User: The target is a polymerase nucleotidyl transferase domain-containing protein from Candidatus Acetothermia bacterium.

Target sequence: MKLLPEEKDWLDSFIGGIRRSFPGALERVMVFGSKARDDANHDSDLDVLVVLRGNEELKSRIRLLGYDLALGKDVVPSIVVYTVQEIEQRREHRSAFVEAVEREGVVVS

Starting nanobody, numbered sequentially along the chain: QVQLVESGGGLVQAGGSLRLSCAASGFTNDNYFVAWYRQAPGKEREWVAAILFSDGVSKYADSVKGRFTISRDNAKNTVYLQMNSLKPEDTAVYYCYVMQGRRYWGQGTQVTVSA

Predicted complex (target, then binder):
């Protein structure tokens, strides 16, 4: 997986921001989609899955943090947030999304 | 096709109010990030306020906190910027910005605040 410099900087800032603002909440972060498959082009977004240990109420705050950090930067994140429990439930129900992310995704945190 | 149409700009005296609208069309779902930016003559474009359209969670630049309110109407696929207690420093072209897979900009609406 190869990220543009601005994407790497955004991703590092986003992960750090989650850890500082919501200590203990983060289970993992994954990149998926075309960036994870190494078939991205100049117009490709940066698809990110955030997995939370259990604080579902933090989802919107985390998405807003990520989009706010992208303002004025040359990065277009697409942020999905699930709890560990939601990932497990969706896996049990054969979610196409969860299966694709677990197959092709790259853990970055 | 994604389209953004801003409206509601105009001339107002200091202390007055205006409400800007950004009508969005062509999006396939409501999971998008909307922001207002502004650009004063001779200055760089600066962020003003933002909202997650799906749940209404919002944030403001320090310079407008307490005076501006961003909100949305899901039925109309529209985001509003209520601007109160306007100052001459708020004079700018205001742009609607949407992020969903790509960046989308409106054409802008002029706000002029006279002393």
């Amino acid at each position: 997986m190869k990220l543009l410099p601005e994407e790497k900087d955004w991703l590092d800032s986003f992960i750090g921001g989650i850890r500082r603002s919501f200590p203990g909440a983060l289970e993992r972060v994954m990149v998926f989609g075309s960036k994870a498959r190494d078939d991205a082009n100049h117009d490709s977004d940066l698809d990110v899955l955030v997995v939370l240990r259990g604080n579902e109420e933090l989802k919107s705050r985390i998405r807003l943090l990520g989009y706010d950090l992208a303002l004025g930067k040359d990065v277009v994140p697409s942020i999905v947030v699930y709890t560990v429990q939601e990932i497990e439930q969706r896996r049990e129900h054969r979610s196409a999304f969860v299966e694709a992310v677990e197959r092709e995704g790259v853990v970055v945190s | 096709q994604v389209q953004l149409v801003e409206s509601g700009g105009g001339l107002v005296q200091a202390g007055g109010s205006l409400r800007l609208s950004c009508a969005a069309s062509g999006f396939t779902n409501d999971n998008y990030f909307v922001a207002w930016y502004r650009q004063a003559p001779g200055k760089e474009r600066e962020w003003v306020a933002a909202i997650l359209f799906s749940d209404g969670v919002s944030k403001y630049a320090d310079s407008v906190k307490g005076r501006f309110t961003i909100s949305r109407d899901n039925a109309k696929n529209t985001v509003y910027l209520q601007m109160n207690s306007l100052k001459p420093e708020d004079t700018a072209v205001y742009y609607c910005y949407v992020m969903q897979g790509r960046r989308y900009w409106g054409q802008g609406t002029q706000v002029t605040v006279s002393a």

Reply: All structures and outcomes here are model predictions, so experiments might show different effects on binding.

User: What happens with F33V in CDR1 and L52Y in CDR2?

Reply: The pair ranks lower than the starting design. The binder's Phe33 lies against Leu64, Tyr67 and Leu71 on a target helix, while its Leu52 meets Ser60, Arg63, Leu64 and Tyr67. The variant has no reliable predicted placement. Valine may underfill this largely hydrophobic patch, or tyrosine may crowd it.

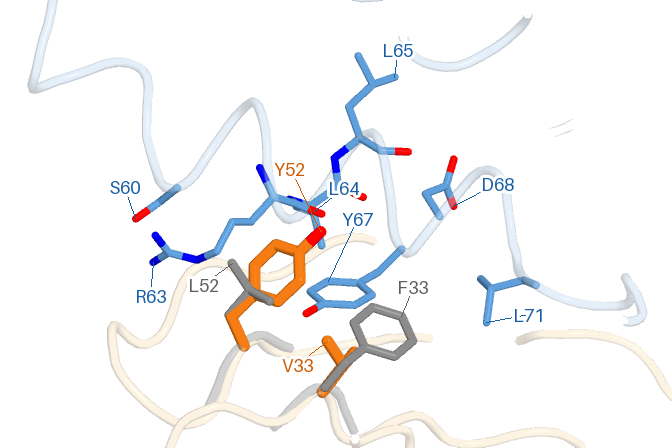
L52Y and F33V laid onto the earlier pose near target Leu64, Tyr67 and Leu71, with old side chains gray, new ones orange and target residues blue. These views use one predicted model apiece and draw its polar contacts as dashes; the text follows the consensus of the predictions, so the two can differ.

User: How about D55V and S58R, both in CDR2?

Reply: This also ranks lower. The binder's Asp55 hydrogen bonds to target Ser60 and forms a salt bridge with Arg63, neither of which a valine side chain can do. Binder Ser58 only grazes target Leu64, and arginine adds bulk and charge there. The variant's pose is uncertain, so either mutation could be responsible.

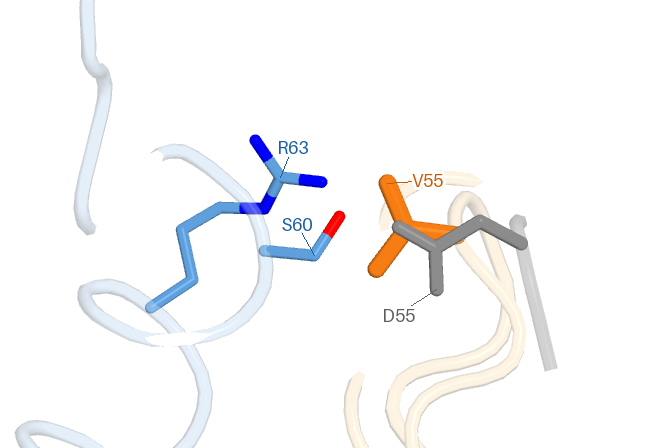
D55V laid onto the earlier pose beside target Ser60 and Arg63.

User: And M99Q with R103L in CDR3?

Reply: Lower than the start again. Binder Met99 nestles against target Tyr67, Val76 and Pro77. Binder Arg103 bonds to the target's Lys73 backbone, pairs with Asp74 and touches Val76. No clear pose emerges, plausibly because the mutations put a polar group in a greasy site and a greasy group in a polar one.

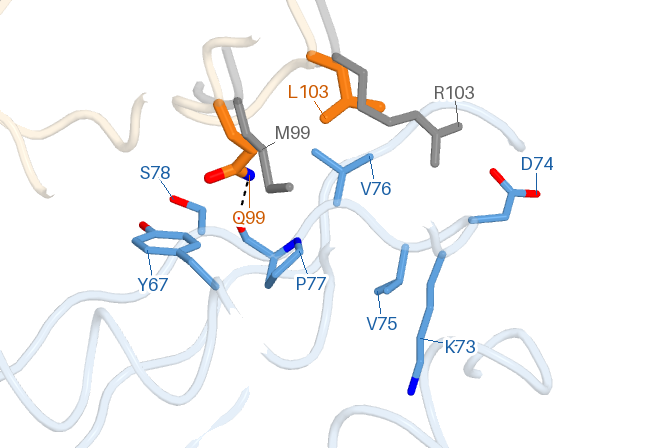
M99Q and R103L with target Tyr67 and the stretch from Lys73 to Ser78.

User: What do K59T in CDR2 and Q100Y in CDR3 do?

Reply: They rank higher, and this becomes the current lead. The binder gives up the salt bridge from its Lys59 to target Asp68, but Thr59 settles against target Leu64, as does binder Val57. Position 100 makes no consistent contact before or after. Closer packing around Leu64 may outweigh the lost charge pair, though the mutations are not separated.

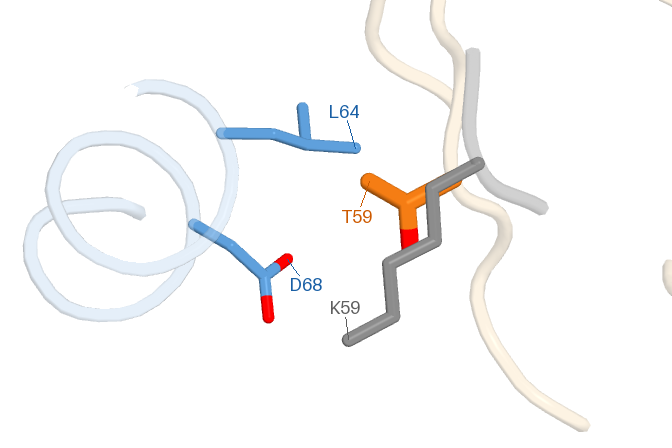
K59T beside target Leu64 and Asp68.

User: Next come S54D and S58T in CDR2, with G101S in CDR3.

Reply: The trio ranks below the current lead. Binder position 54 goes from brushing target Arg63 to forming a salt bridge with it. Thr58 still only skims target Leu64, and Ser101 adds a faint touch of target Asp43 to those with Asp45 and Val76. These contacts do not explain the drop.

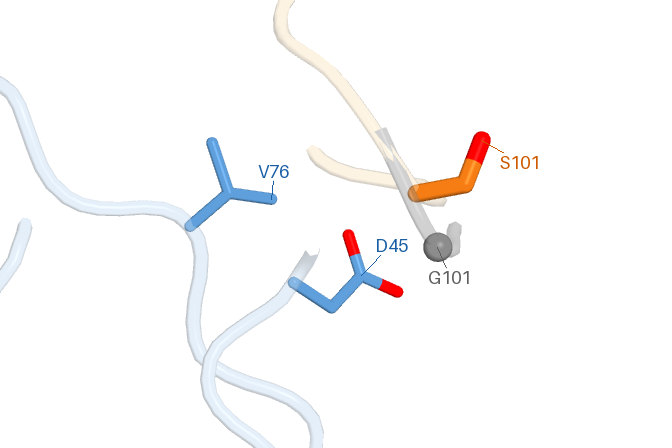
G101S near target Asp45 and Val76.

User: What about N31L in CDR1 with D55N?

Reply: That ranks far lower, and the binder cannot be placed with confidence. In the lead, its Asn31 lightly touches target Arg63 and its Asp55 hydrogen bonds to Ser60. Asparagine can still hydrogen bond, so the cost may lie in removing negative charge or adding a hydrophobic leucine near that arginine.

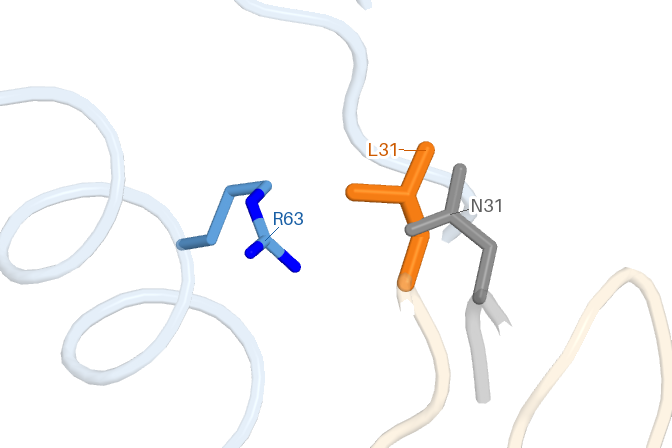
N31L next to target Arg63.

User: Suppose the step is F33S with R102Y in CDR3?

Reply: The ranking falls far below the lead. Binder Phe33 covers target Tyr67 and Leu71, and binder Arg102 pairs with target Asp43. Serine offers little nonpolar surface and tyrosine no positive charge, which could explain why the variant finds no dependable pose.

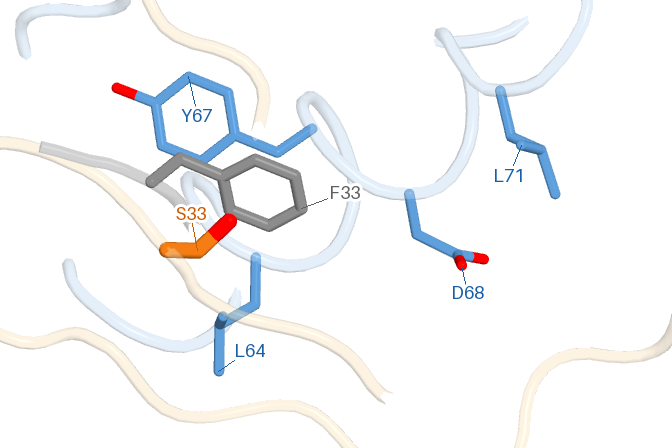
F33S facing target Leu64, Tyr67, Asp68 and Leu71.

User: How does T59K fare alongside M99I?

Reply: It ranks much lower. Restoring binder Lys59 trades the contact with target Leu64 for the old Asp68 salt bridge. Where binder Met99 reaches target Tyr67, Ala70, Val76 and Pro77, Ile99 keeps only Tyr67, and binder Leu52 loses Arg63. The shorter, branched isoleucine seems unable to span the site, though the lysine may contribute to the fall.

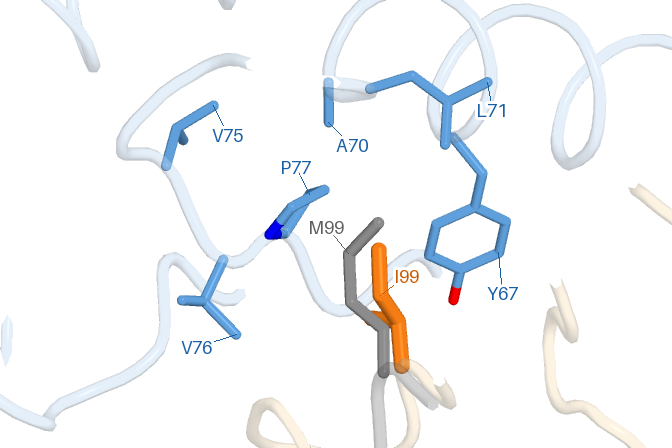
M99I among target Tyr67, Ala70, Val76 and Pro77.

User: And N31I with R103S?

Reply: This step ranks far lower too, with no trustworthy pose. Serine is neutral and probably too short to replace binder Arg103 against target Asp74 and Val76. Isoleucine also replaces the binder's polar Asn31 at the fringe of target Arg63, so the cause is ambiguous.

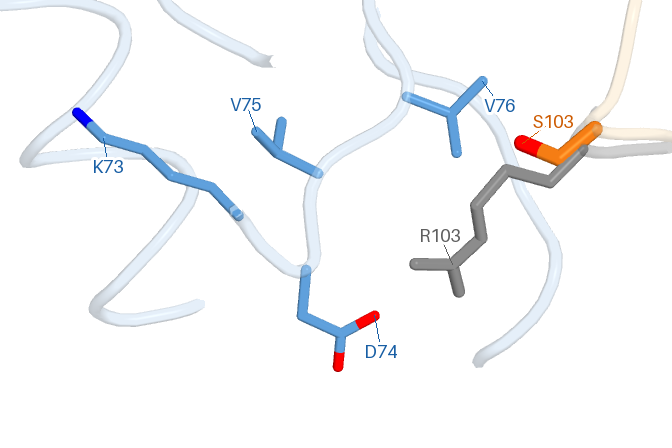
R103S laid onto the earlier pose by target Lys73, Asp74, Val75 and Val76.

User: What comes of Y97F and R103Q in CDR3?

Reply: A much lower rank. Binder Phe97 presses on target Leu71, which the tyrosine only grazes. Gln103 exchanges the arginine's contacts with target Asp74 and Val76 for hydrogen bonds to the backbone of Ala70, Gly72 and Lys73. The pose shifts: binder Trp47 moves from target Leu71 to Leu64, Phe33 loses Leu71, and Tyr37 loses its bond to the Gly72 backbone. The new contacts apparently do not make up for the old.

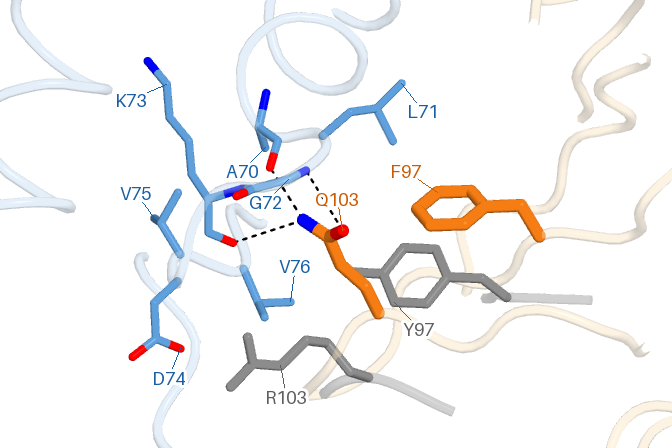
R103Q and Y97F along target residues Ala70 to Val76.

User: What if L52F is combined with Y97R?

Reply: The design ranks far lower, and its placement is unresolved. Binder Leu52 fits against target Ser60, Arg63, Leu64 and Tyr67, where a ring may be too bulky, as tyrosine may be. Arg97 also brings a charge close to the target's hydrophobic Leu71.

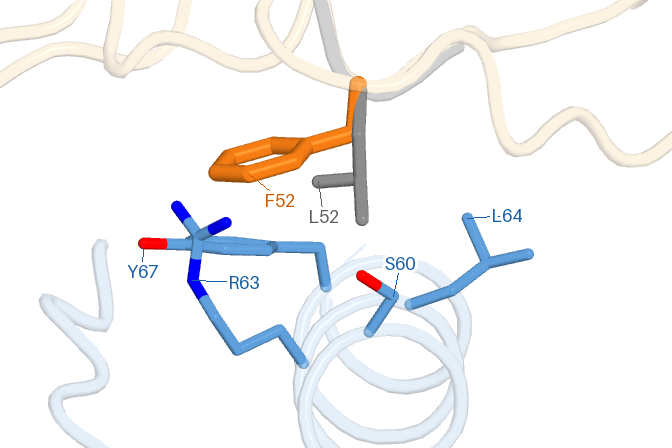
L52F laid onto the earlier pose against target Ser60, Arg63, Leu64 and Tyr67.

User: How about F33I and R103H?

Reply: These rank well below the lead, again without a convincing pose. Isoleucine keeps binder position 33 hydrophobic but lacks the flat ring that meets target Tyr67 and Leu71. Histidine is shorter than arginine and mostly neutral, so it is probably a poorer partner for target Asp74.

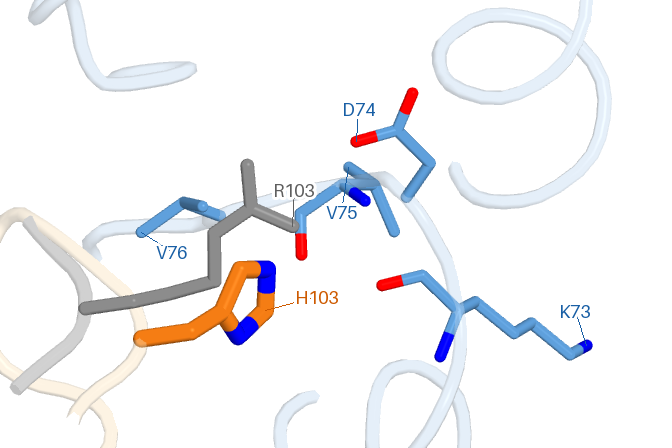
R103H near target Lys73, Asp74, Val75 and Val76.

User: Now take A35I in CDR1, V57E in CDR2 and G101K in CDR3.

Reply: Together they rank far higher and become the current lead. Binder position 35 goes from skimming target Leu71 to resting on Leu64. Binder Glu57 leaves the valine's contact with Leu64, hydrogen bonds to target Ser60 through side chain and backbone, and forms a salt bridge with Arg63. Lys101 pairs with target Asp45, which the glycine hardly reaches.

The binder also shifts. Its Phe33 gains target Ser60 and Arg63, its Phe33 and Trp47 leave Leu71, and its Tyr37 bonds to Asp68 instead of the Gly72 backbone. Each new side chain suits its partner chemically, but none can be credited alone.

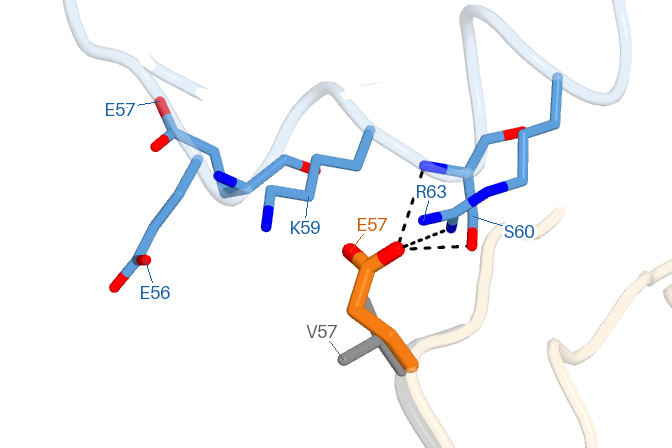
V57E near target Lys59, Ser60 and Arg63, with the old binder laid onto the new pose.

User: What follows from E57A with S58T?

Reply: They rank far below the new lead. Alanine loses all of binder Glu57's contacts with target Ser60 and Arg63, and Thr58 loses the serine's faint touch of Ser60. As the pose moves, binder Asn31 gains a hydrogen bond to target Arg63, but Leu52 loses Arg63 and Thr59 loses Ser60 and Arg61. This suggests that the glutamate anchors CDR2.

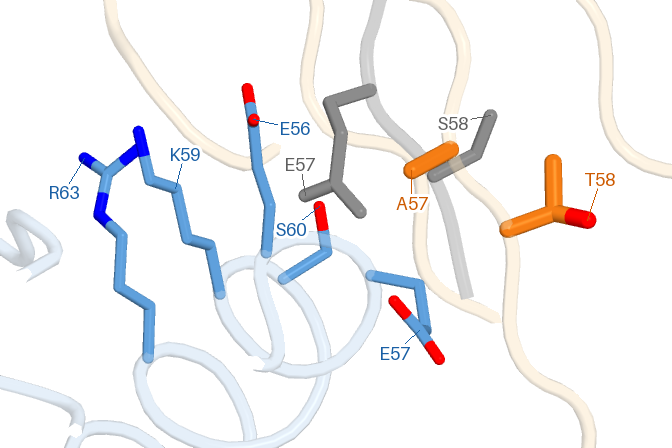
E57A and S58T beside target Lys59, Ser60 and Arg63.

User: And T28P in CDR1 with Y97F?

Reply: This pair ranks higher and is carried forward as the current lead. Binder position 28 has no persistent target contact either way, and Phe97 lies against target Leu71 just as the tyrosine does. The contacts leave the gain unexplained. Proline might stiffen the loop, or phenylalanine might better suit a nonpolar neighbor.

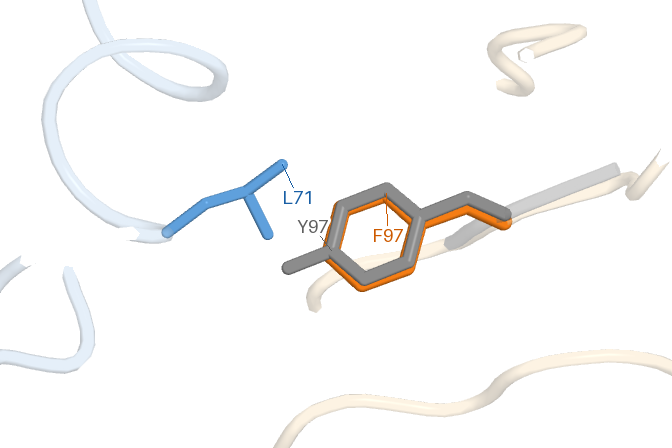
Y97F against target Leu71.

User: What about T59Q and R103L?

Reply: The result ranks far lower, with no settled pose. Binder Thr59 now sits against target Ser60, Arg61 and Leu64, where a longer glutamine may not fit. Binder Arg103 now hydrogen bonds to the target backbone at Ala70, Lys73 and Val75, which a leucine side chain cannot do.

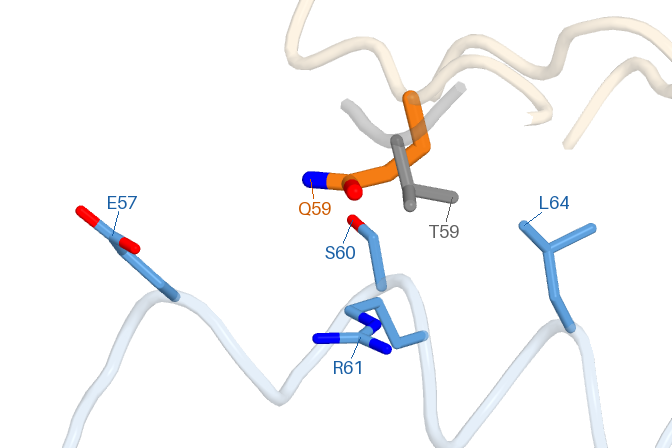
T59Q near target Glu57, Ser60, Arg61 and Leu64.

User: How do A50L and T59V do in CDR2?

Reply: They rank much lower, and the pose is again in doubt. Binder Ala50 just reaches target Leu64, so leucine could crowd a spot already occupied by Ile35 and Thr59. Valine keeps threonine's shape but removes its hydroxyl near target Ser60 and Arg61.

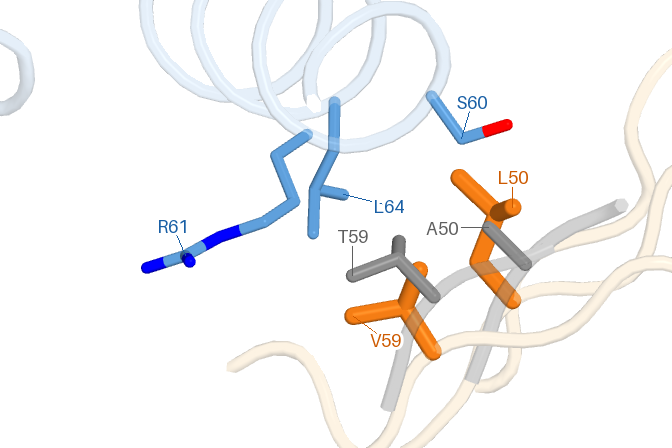
T59V and A50L by target Ser60, Arg61 and Leu64.

User: And L52N with F97S?

Reply: The variant ranks far lower. Binder Asn52 only brushes target Arg63, which the leucine leans on, and Ser97 loses the ring's contact with Leu71. Binder Arg103 gains target Leu71 and a bond to the Tyr67 backbone. However, binder Glu57 loses its backbone bond to target Ser60, Thr59 loses Arg61, and Met99 loses Ala70. Trading nonpolar bulk for polar groups appears to loosen the wider interface.

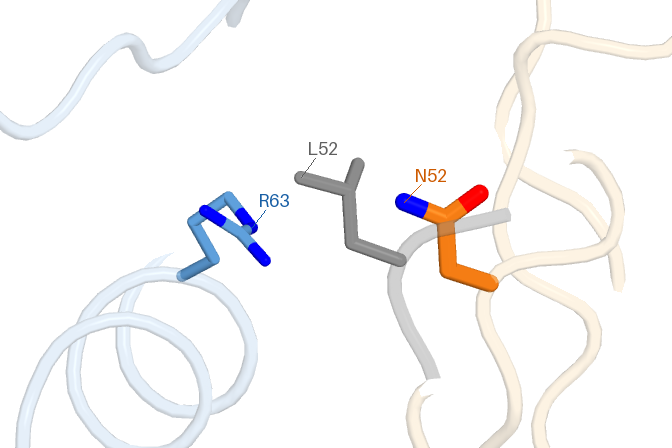
L52N beside target Arg63.

User: Which design is best overall, and what does this target want?

Reply: The best carries T28P, A35I, V57E, K59T, Y97F, Q100Y and G101K. It ranks far higher than the start, and its interface is predicted with confidence.

Final sequence: QVQLVESGGGLVQAGGSLRLSCAASGFPNDNYFVIWYRQAPGKEREWVAAILFSDGESTYADSVKGRFTISRDNAKNTVYLQMNSLKPEDTAVYYCFVMYKRRYWGQGTQVTVSA

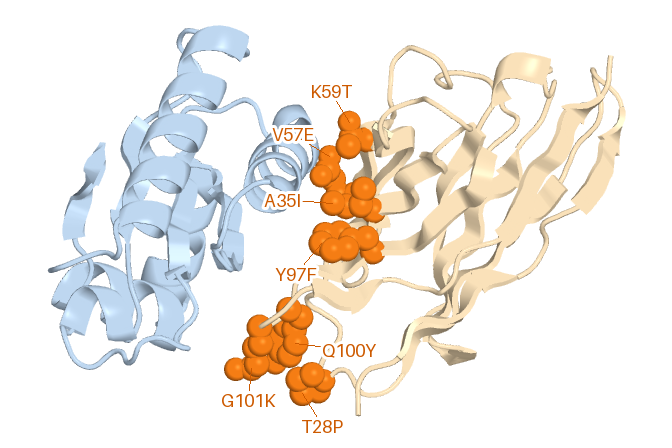
The whole final complex, with the target pale blue, the binder pale orange and side chains that differ from the start as orange spheres.

The predictions favor nonpolar cover along the target helix. Binder Phe33 spans target Ser60, Arg63, Leu64 and Tyr67, with Ile35 and Trp47 also on Leu64 and Leu52 against Arg63. The binder's aromatic Tyr37, Phe97 and Trp105 surround target Leu71, and its long, flexible Met99 reaches Tyr67, Ala70, Val76 and Pro77.

Around that core they favor well-placed polar groups: binder Glu57 for target Ser60 and Arg63, a compact Thr59 against Ser60, Arg61 and Leu64, the Tyr37 hydroxyl for Asp68, and Arg103 for the backbone of Ala70, Lys73 and Val75.

They disfavor shrinking binder Phe33, putting rings or asparagine at 52, removing the acid at 57, placing serine or arginine at 97, and replacing Thr59, Met99 or Arg103. Each of these comes with another mutation, so its individual effect is an inference. An added salt bridge is no guarantee of a higher rank, and the predictions favor keeping the close packing intact around it.